# Nanobody edits against a putative HNH endonuclease

The target was a putative DNA-binding HNH endonuclease from Perisivirus Pr.

Target sequence: MDYDCISKLIKYSPESGKLFWVKRDDVCKSWNTRYAGKEAFTATLNGYKYGKILGKNYYAHRIAWLIMNGEFADEIDHIDGNRSNNIYNNLRSVSHQNNMKKYNYAVKQ

Starting nanobody, numbered sequentially: QVQLQESGGGLVQPGGSLRLSCAASGSTSSIKSMGWYRQPPGKQREWVATIHRGGSTLYADSVKGRFAISRDNAKNTVYLQMNDLKPEDTAVYYCNAYVDGRQSWGQGTQVTVSS

Predicted complex (target, then binder):
């Protein structure tokens, strides 16, 4: 699933960190009445927000990053450590190497 | 590797305009998006605007209707037209490019809005 597909289904609010279902012309009117404009990705798994798009599971922060940047990141760090805070200014892309340095891995184990 | 160079910052009166430029060089063919961030004095860096490879644009609420991001693909250059500038727009402005799962950053250009 890529940017072009997902951006037609999900809207992201960078200032609230929330994802919303987009109104669609390819679904029945009752689906739009029930879901369009409503918050998506409200479920949690291990503190991360997550949901399904077209039968596939995604973390909310990965969808937020894709919408903002045009492709998935390798890893995304929550700057404040709150896994459910998906405000865009709280997200950063990290490499595995940089992520190890940032967390000071040896100290936190 | 992508290198980014910002220009166009300066001192401007409230209500004035500036146009920032960001030229990308190096391995630019895979850039997925480019954008602008800013760091106000004593505050954390914040997102301002993004333009995707396909041309779609996104803006922070604080700049909608006043700022416009655009791109010249032939020059690998992104512009930020800043209109109706306010003192709270004072910041170091950073260009950003997202390519191959990595962000690249410019050195920053100072924008100061003051009477």

None of these binders was made or assayed; all structures and binding effects are predictions.

## K32I/Y98L

The binder was altered by K32I/Y98L, which greatly loosened its predicted grip compared with the parent (the best design so far, here the starting one). In CDR3, Tyr98 had hydrogen-bonded to target Trp65 and rested against Asn69 and Glu71. Leucine lost that bond and the Glu71 contact, and the pose shifted. In CDR1, Ile32 still touched target Glu71 but lacked lysine's complementary charge. Either edit could have been responsible.

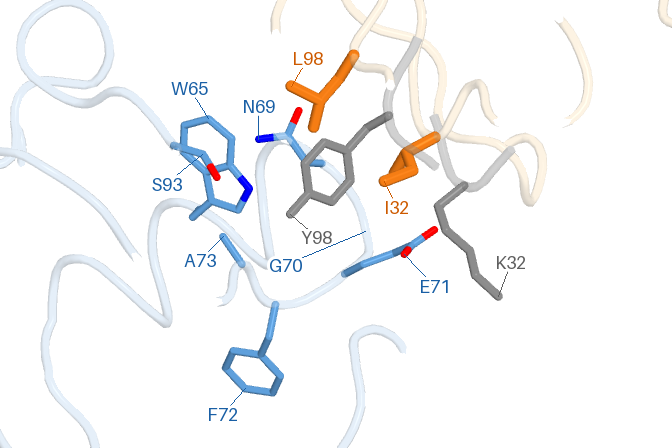
K32I/Y98L near target Trp65, Asn69 and Glu71, with old side chains gray, new ones orange and target residues blue. Dashes in these pictures mark polar contacts in a single prediction; a bond that most other predictions lack is treated as absent in the text.

## V99H

The V99H mutant was expected to bind more tightly than the parent. This CDR3 position only grazed target Glu71 with either side chain, and binder Asp100 lost its backbone hydrogen bond to Glu71, so the contacts did not explain the gain. V99H was carried forward.

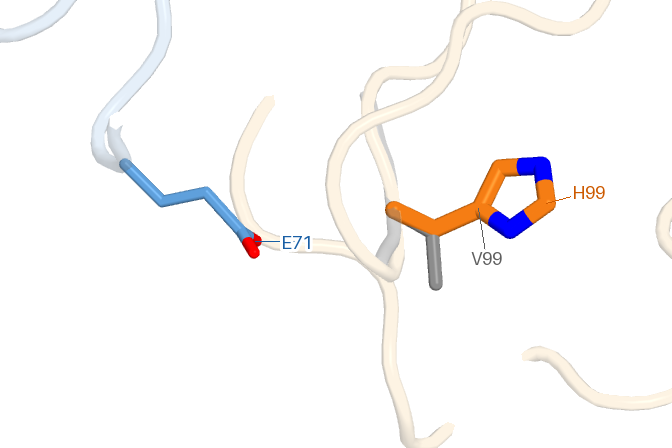
V99H beside target Glu71.

## L58F

Predicted affinity for L58F stayed about the same. In CDR2, Leu58 had lain against target Met68, and the larger phenylalanine also reached Ile67. The ring suited this hydrophobic patch, but framework Tyr37 lost contact with target Tyr88, perhaps offsetting the benefit. The parent was kept.

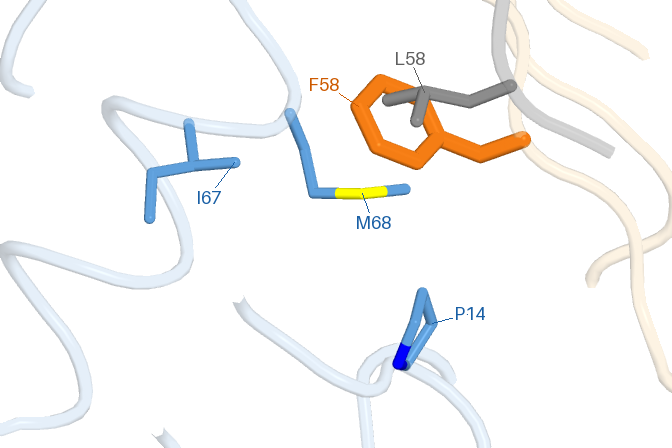
L58F with target Pro14, Ile67 and Met68.

## S56G/Q103I

In the modelled complex, S56G/Q103I bound far less favorably than the parent. CDR2 position 56 still brushed target Tyr3, and CDR3 position 103 still met target Trp65, while binder Tyr37 came away from target Tyr88. Glycine may have made CDR2 too flexible, but the contacts offered no clear cause.

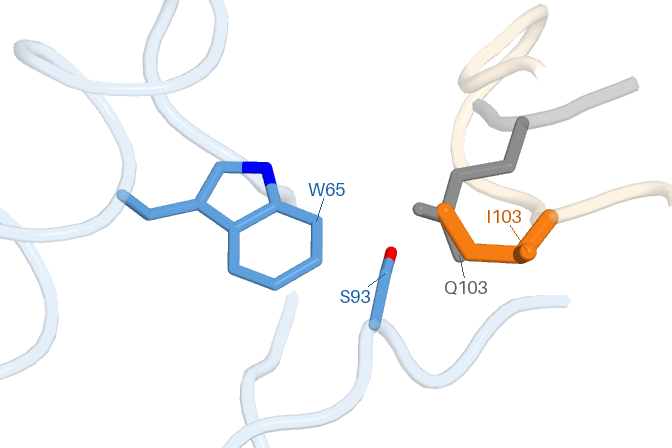
Q103I with target Trp65 and Ser93.

## S33E/G101E

S33E/G101E sharply weakened the binder's predicted hold. No reliable binding mode emerged. In the parent, CDR1 Ser33 hydrogen-bonded to the backbone of target Asn69, and CDR3 Gly101 skimmed target Glu71 and Phe72. Glutamates added bulk and negative charge near the acidic Glu71, a plausible penalty at either position.

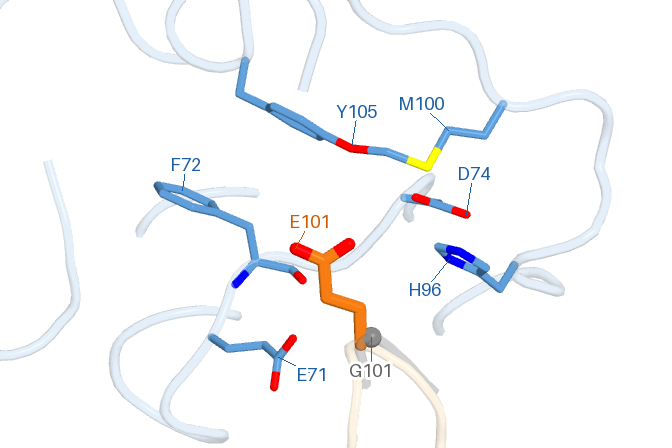
G101E laid onto the parent's pose, near target Glu71, Phe72 and Asp74.

## H52R/L58F

The H52R/L58F mutant was predicted to bind more tightly than the parent. In CDR2, His52 had touched target Tyr3 and hydrogen-bonded to the backbone of Ile67 and Met68. The longer arginine kept the Ile67 bond, added one to Tyr3, and lay along Tyr3, Met68 and Asn69. Phe58 again covered target Ile67 and Met68. Because L58F alone had been neutral, the gain probably came from arginine or from the pairing. Both edits were carried forward.

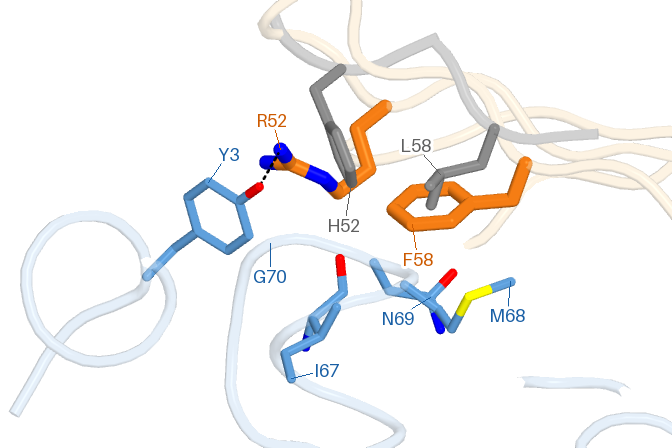
H52R/L58F with target Tyr3, Ile67, Met68 and Asn69.

## S33Y/Y98I

Predicted affinity for S33Y/Y98I fell steeply, and the binder could not be placed with confidence. The parent's Ser33 hydrogen-bonded to target Asn69, while its Tyr98 spanned target Trp65, Asn69, Glu71, Ala73 and Ser93. A ring may have been too large at 33, and isoleucine too short at 98.

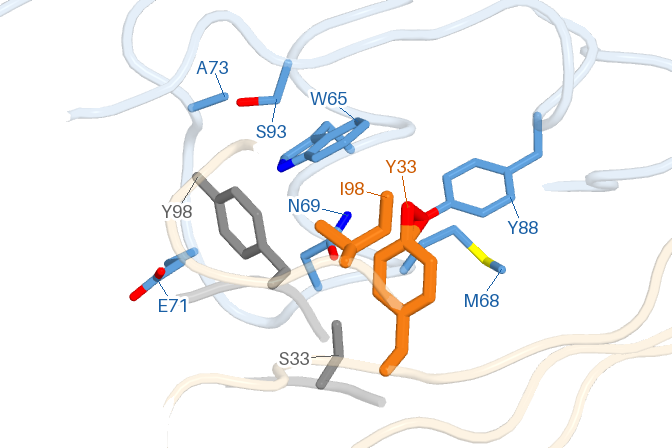
S33Y/Y98I near target Trp65, Asn69 and Glu71.

## R52Y/G101R

In simulation, R52Y/G101R bound much less favorably than the parent and had no dependable pose. A rigid tyrosine probably could not follow Arg52's path to the backbone of target Ile67. Arginine at 101 may also have disturbed the loop where glycine's backbone had bonded to target Ser93.

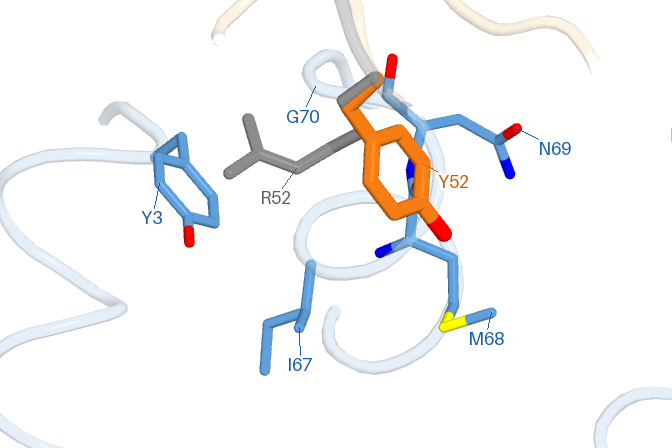
R52Y laid onto the parent's pose, near target Tyr3, Ile67 and Met68.

## Y98W/Q103I

Y98W/Q103I left the predicted grip about as it was. Trp98 covered the same target residues as tyrosine and added a hydrogen bond to Glu71, suggesting room for a larger ring. Ile103 only grazed target Trp65 and gave up glutamine's bond to the Ser93 backbone. Gain and loss may have cancelled, and the parent was kept.

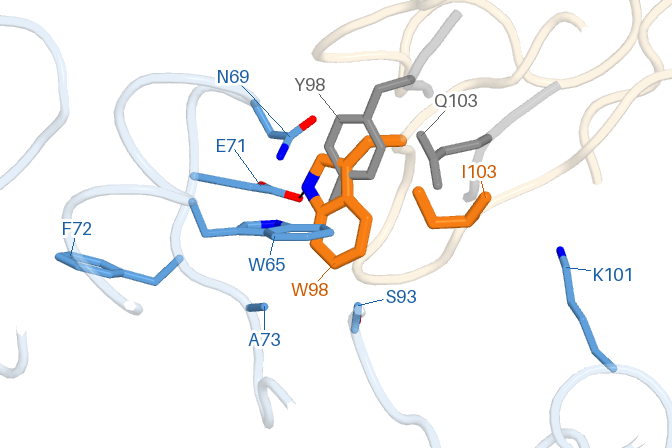
Y98W/Q103I with target Trp65, Glu71 and Ser93.

## Y98K

The Y98K mutant was expected to bind less tightly than the parent. Lysine retained target Trp65 and Asn69 but lost Glu71, Ala73 and Ser93, forming no salt bridge despite the nearby acid. This lone edit suggested that the site rewarded a broad ring more than a positive charge.

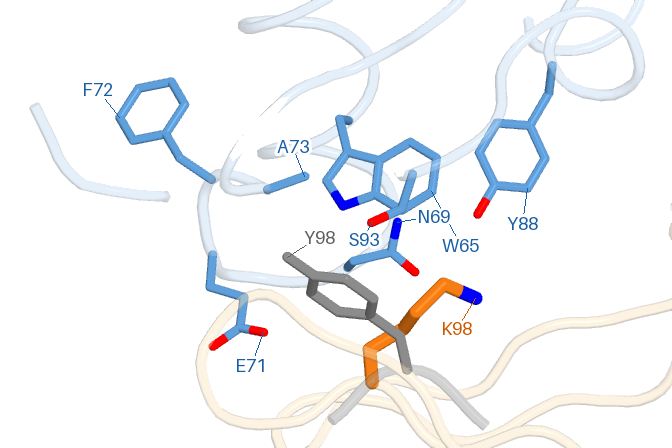
Y98K with target Trp65, Asn69, Glu71, Ala73 and Ser93.

## S33T/Y98L

Predicted affinity for S33T/Y98L dropped substantially. Thr33 still hydrogen-bonded to target Asn69, though now to its backbone. Leu98 fell short of target Ala73 and Ser93, and binder Phe58 slipped off target Ile67. Losing the ring was a likely cause, although threonine's extra methyl could have contributed.

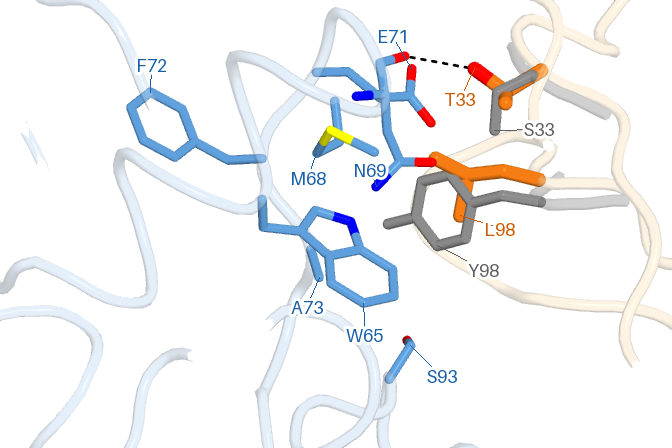
S33T/Y98L with target Trp65, Asn69, Ala73 and Ser93.

## H99A

In the modelled complex, H99A bound about as favorably as the parent. Neither side chain made lasting contact with the target, so histidine appeared dispensable here despite the earlier gain. The parent retained His99.

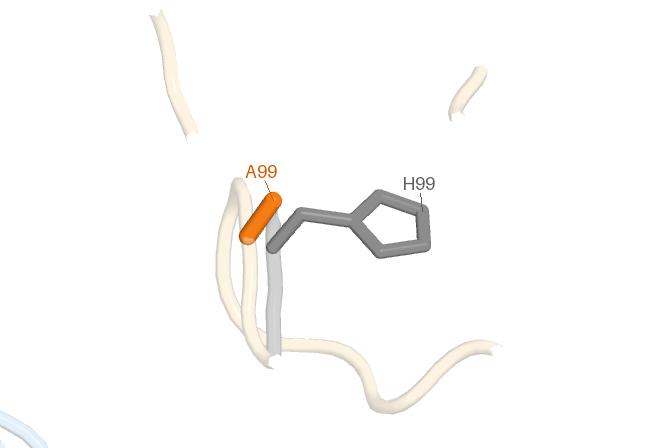
H99A, with no target residue close enough to be drawn.

## R52E/F58L

R52E/F58L greatly loosened the predicted grip, leaving no trustworthy pose. Glutamate could not donate Arg52's hydrogen bond to the backbone of target Ile67, and leucine offered less surface to Ile67 and Met68. Leu58 had served in earlier parents, making the charge reversal the likelier culprit.

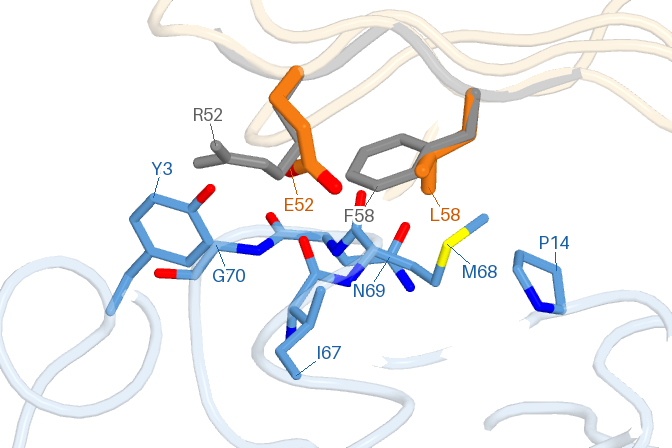
R52E/F58L laid onto the parent's pose, near target Tyr3, Ile67 and Met68.

## R102S

The R102S mutant was expected to bind about as well as the parent. CDR3 Arg102 had only brushed target Ser93, and serine lightly touched Ser93 and Ser95. This peripheral position seemed to need neither length nor charge. The parent was kept.

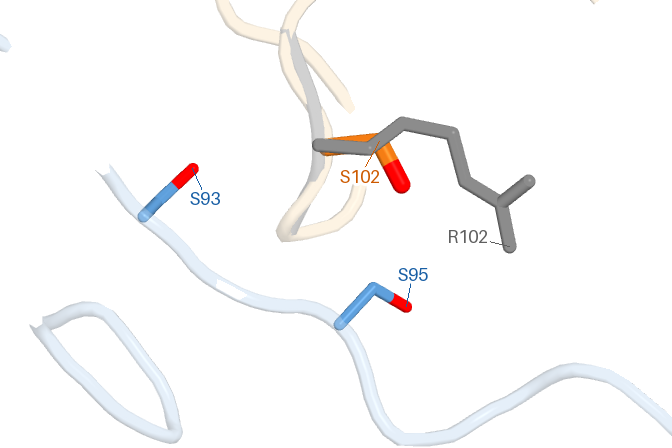
R102S beside target Ser93 and Ser95.

## T50I/R52Y

Predicted affinity for T50I/R52Y went far down, with no convincing placement of the binder. CDR2 Thr50 had lightly touched target Met68 and Tyr88, where isoleucine added bulk. R52Y again removed the arginine that reached the target's Ile67 backbone. Its recurrence cast suspicion on it, though it was never tried alone.

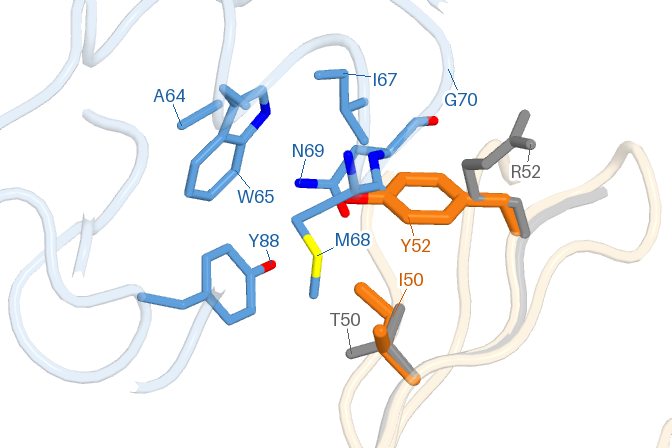
T50I/R52Y laid onto the parent's pose, near target Ile67, Met68 and Tyr88.

## S33D/Y98W

In simulation, S33D/Y98W bound far less favorably than the parent. The binder adopted a different pose, with Asp33 near the like-charged target Glu15 and Trp98 against target Lys11, Phe20 and Gly37. Since Trp98 had fitted the original site before, aspartate probably upset the contact that Ser33 made with target Asn69.

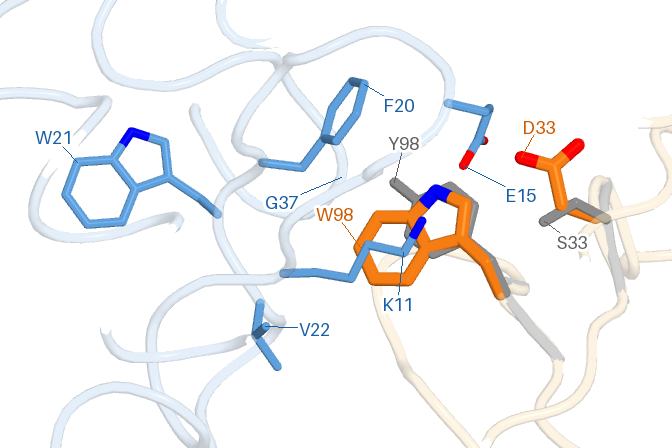
S33D/Y98W near target Lys11, Glu15, Phe20 and Gly37, with the old binder laid onto the new pose.

## G54D/S56I

G54D/S56I tightened the binder's predicted grip. In CDR2, Asp54 newly grazed target Tyr3, and Ile56 touched it as lightly as serine had, while binder Arg52 lost its hydrogen bond to Tyr3. The contacts did not account for the gain, though the edits may have stiffened the loop. Both were carried forward.

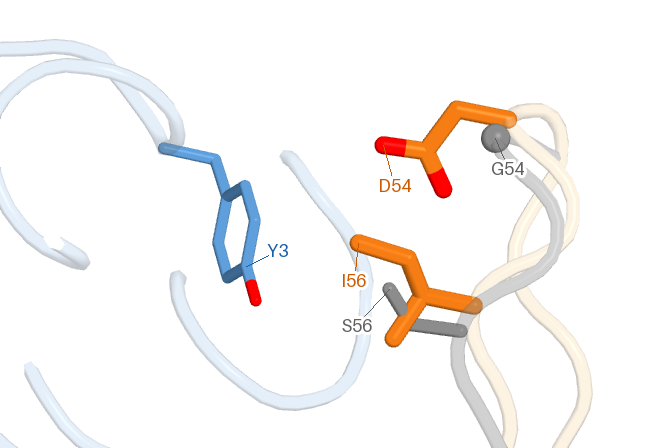
G54D/S56I beside target Tyr3.

## Y98K/D100G

The Y98K/D100G mutant was predicted to bind much less tightly than the parent. Lys98 again held only target Trp65 and Asn69, and binder Gly101 lost its bond to target Ser93. Unlike Asp100, Gly100 made a backbone hydrogen bond to target Glu71, but this apparently could not make up for the missing ring.

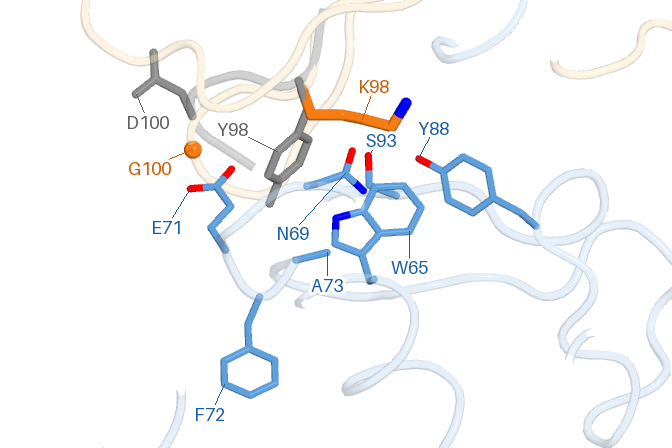
Y98K/D100G with target Trp65, Asn69, Glu71 and Ser93.

## D100G/Q103E

Predicted affinity for D100G/Q103E was essentially unchanged. Gly100 skimmed target Glu71, where aspartate had made no lasting contact. Glu103, shaped much like glutamine, preserved the contacts with target Trp65 and Ser93, including the bond to the Ser93 backbone. The parent was kept.

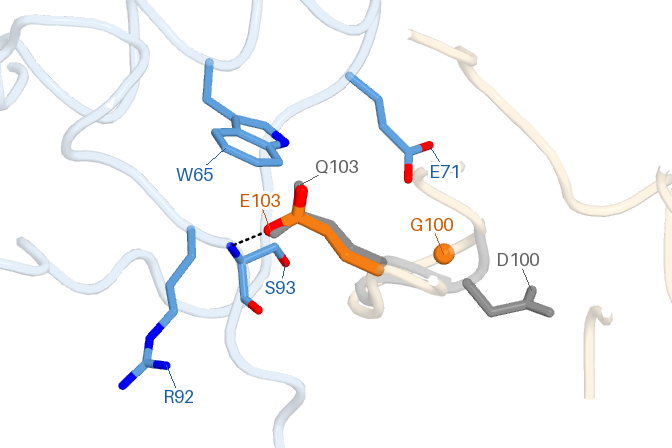
D100G/Q103E with target Trp65, Glu71 and Ser93.

## Final design

The best design carried H52R/G54D/S56I/L58F/V99H. It was predicted to bind far better than the starting nanobody, through a confidently modelled interface.

Final sequence: QVQLQESGGGLVQPGGSLRLSCAASGSTSSIKSMGWYRQPPGKQREWVATIRRDGITFYADSVKGRFAISRDNAKNTVYLQMNDLKPEDTAVYYCNAYHDGRQSWGQGTQVTVSS

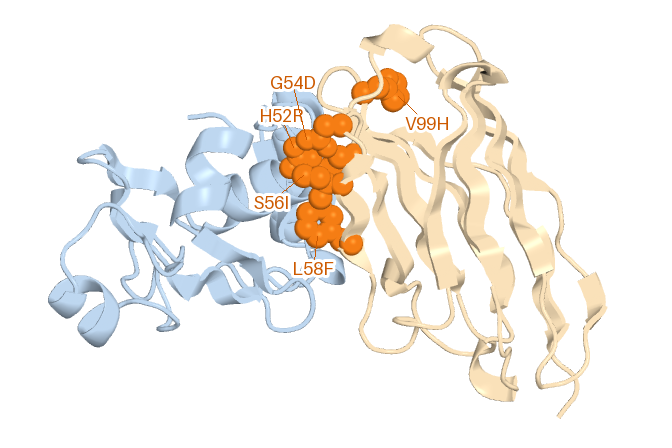
The final complex, with the target pale blue, the binder pale orange and side chains that differ from the start as orange spheres.

## What the target wants

The predictions favored a large aromatic residue at binder position 98, spread over target Trp65, Asn69, Glu71, Ala73 and Ser93. Tyrosine served, and tryptophan was tolerated in one pairing. In CDR2, they favored Arg52 reaching the target's Ile67 backbone and a hydrophobic residue at 58 over Met68. Asp54 and Ile56 helped as a pair, for unclear reasons.

They also favored keeping the small Ser33 against target Asn69, Gly101 near target Ser93, and glutamine or glutamate at 103. Positions 99, 100 and 102 appeared more permissive. Lys32 lay against target Glu71, while framework Arg45, Trp47 and Asp61, never edited, completed the interface around target Pro14, Glu15, Met68, Tyr88 and Asn89.

The predictions argued against leucine, isoleucine or lysine at 98, tyrosine or glutamate at 52, larger or acidic residues at 33, long charged ones at 101, and possibly glycine at 56. Apart from Y98K, these warnings rested on paired edits and were correspondingly less certain.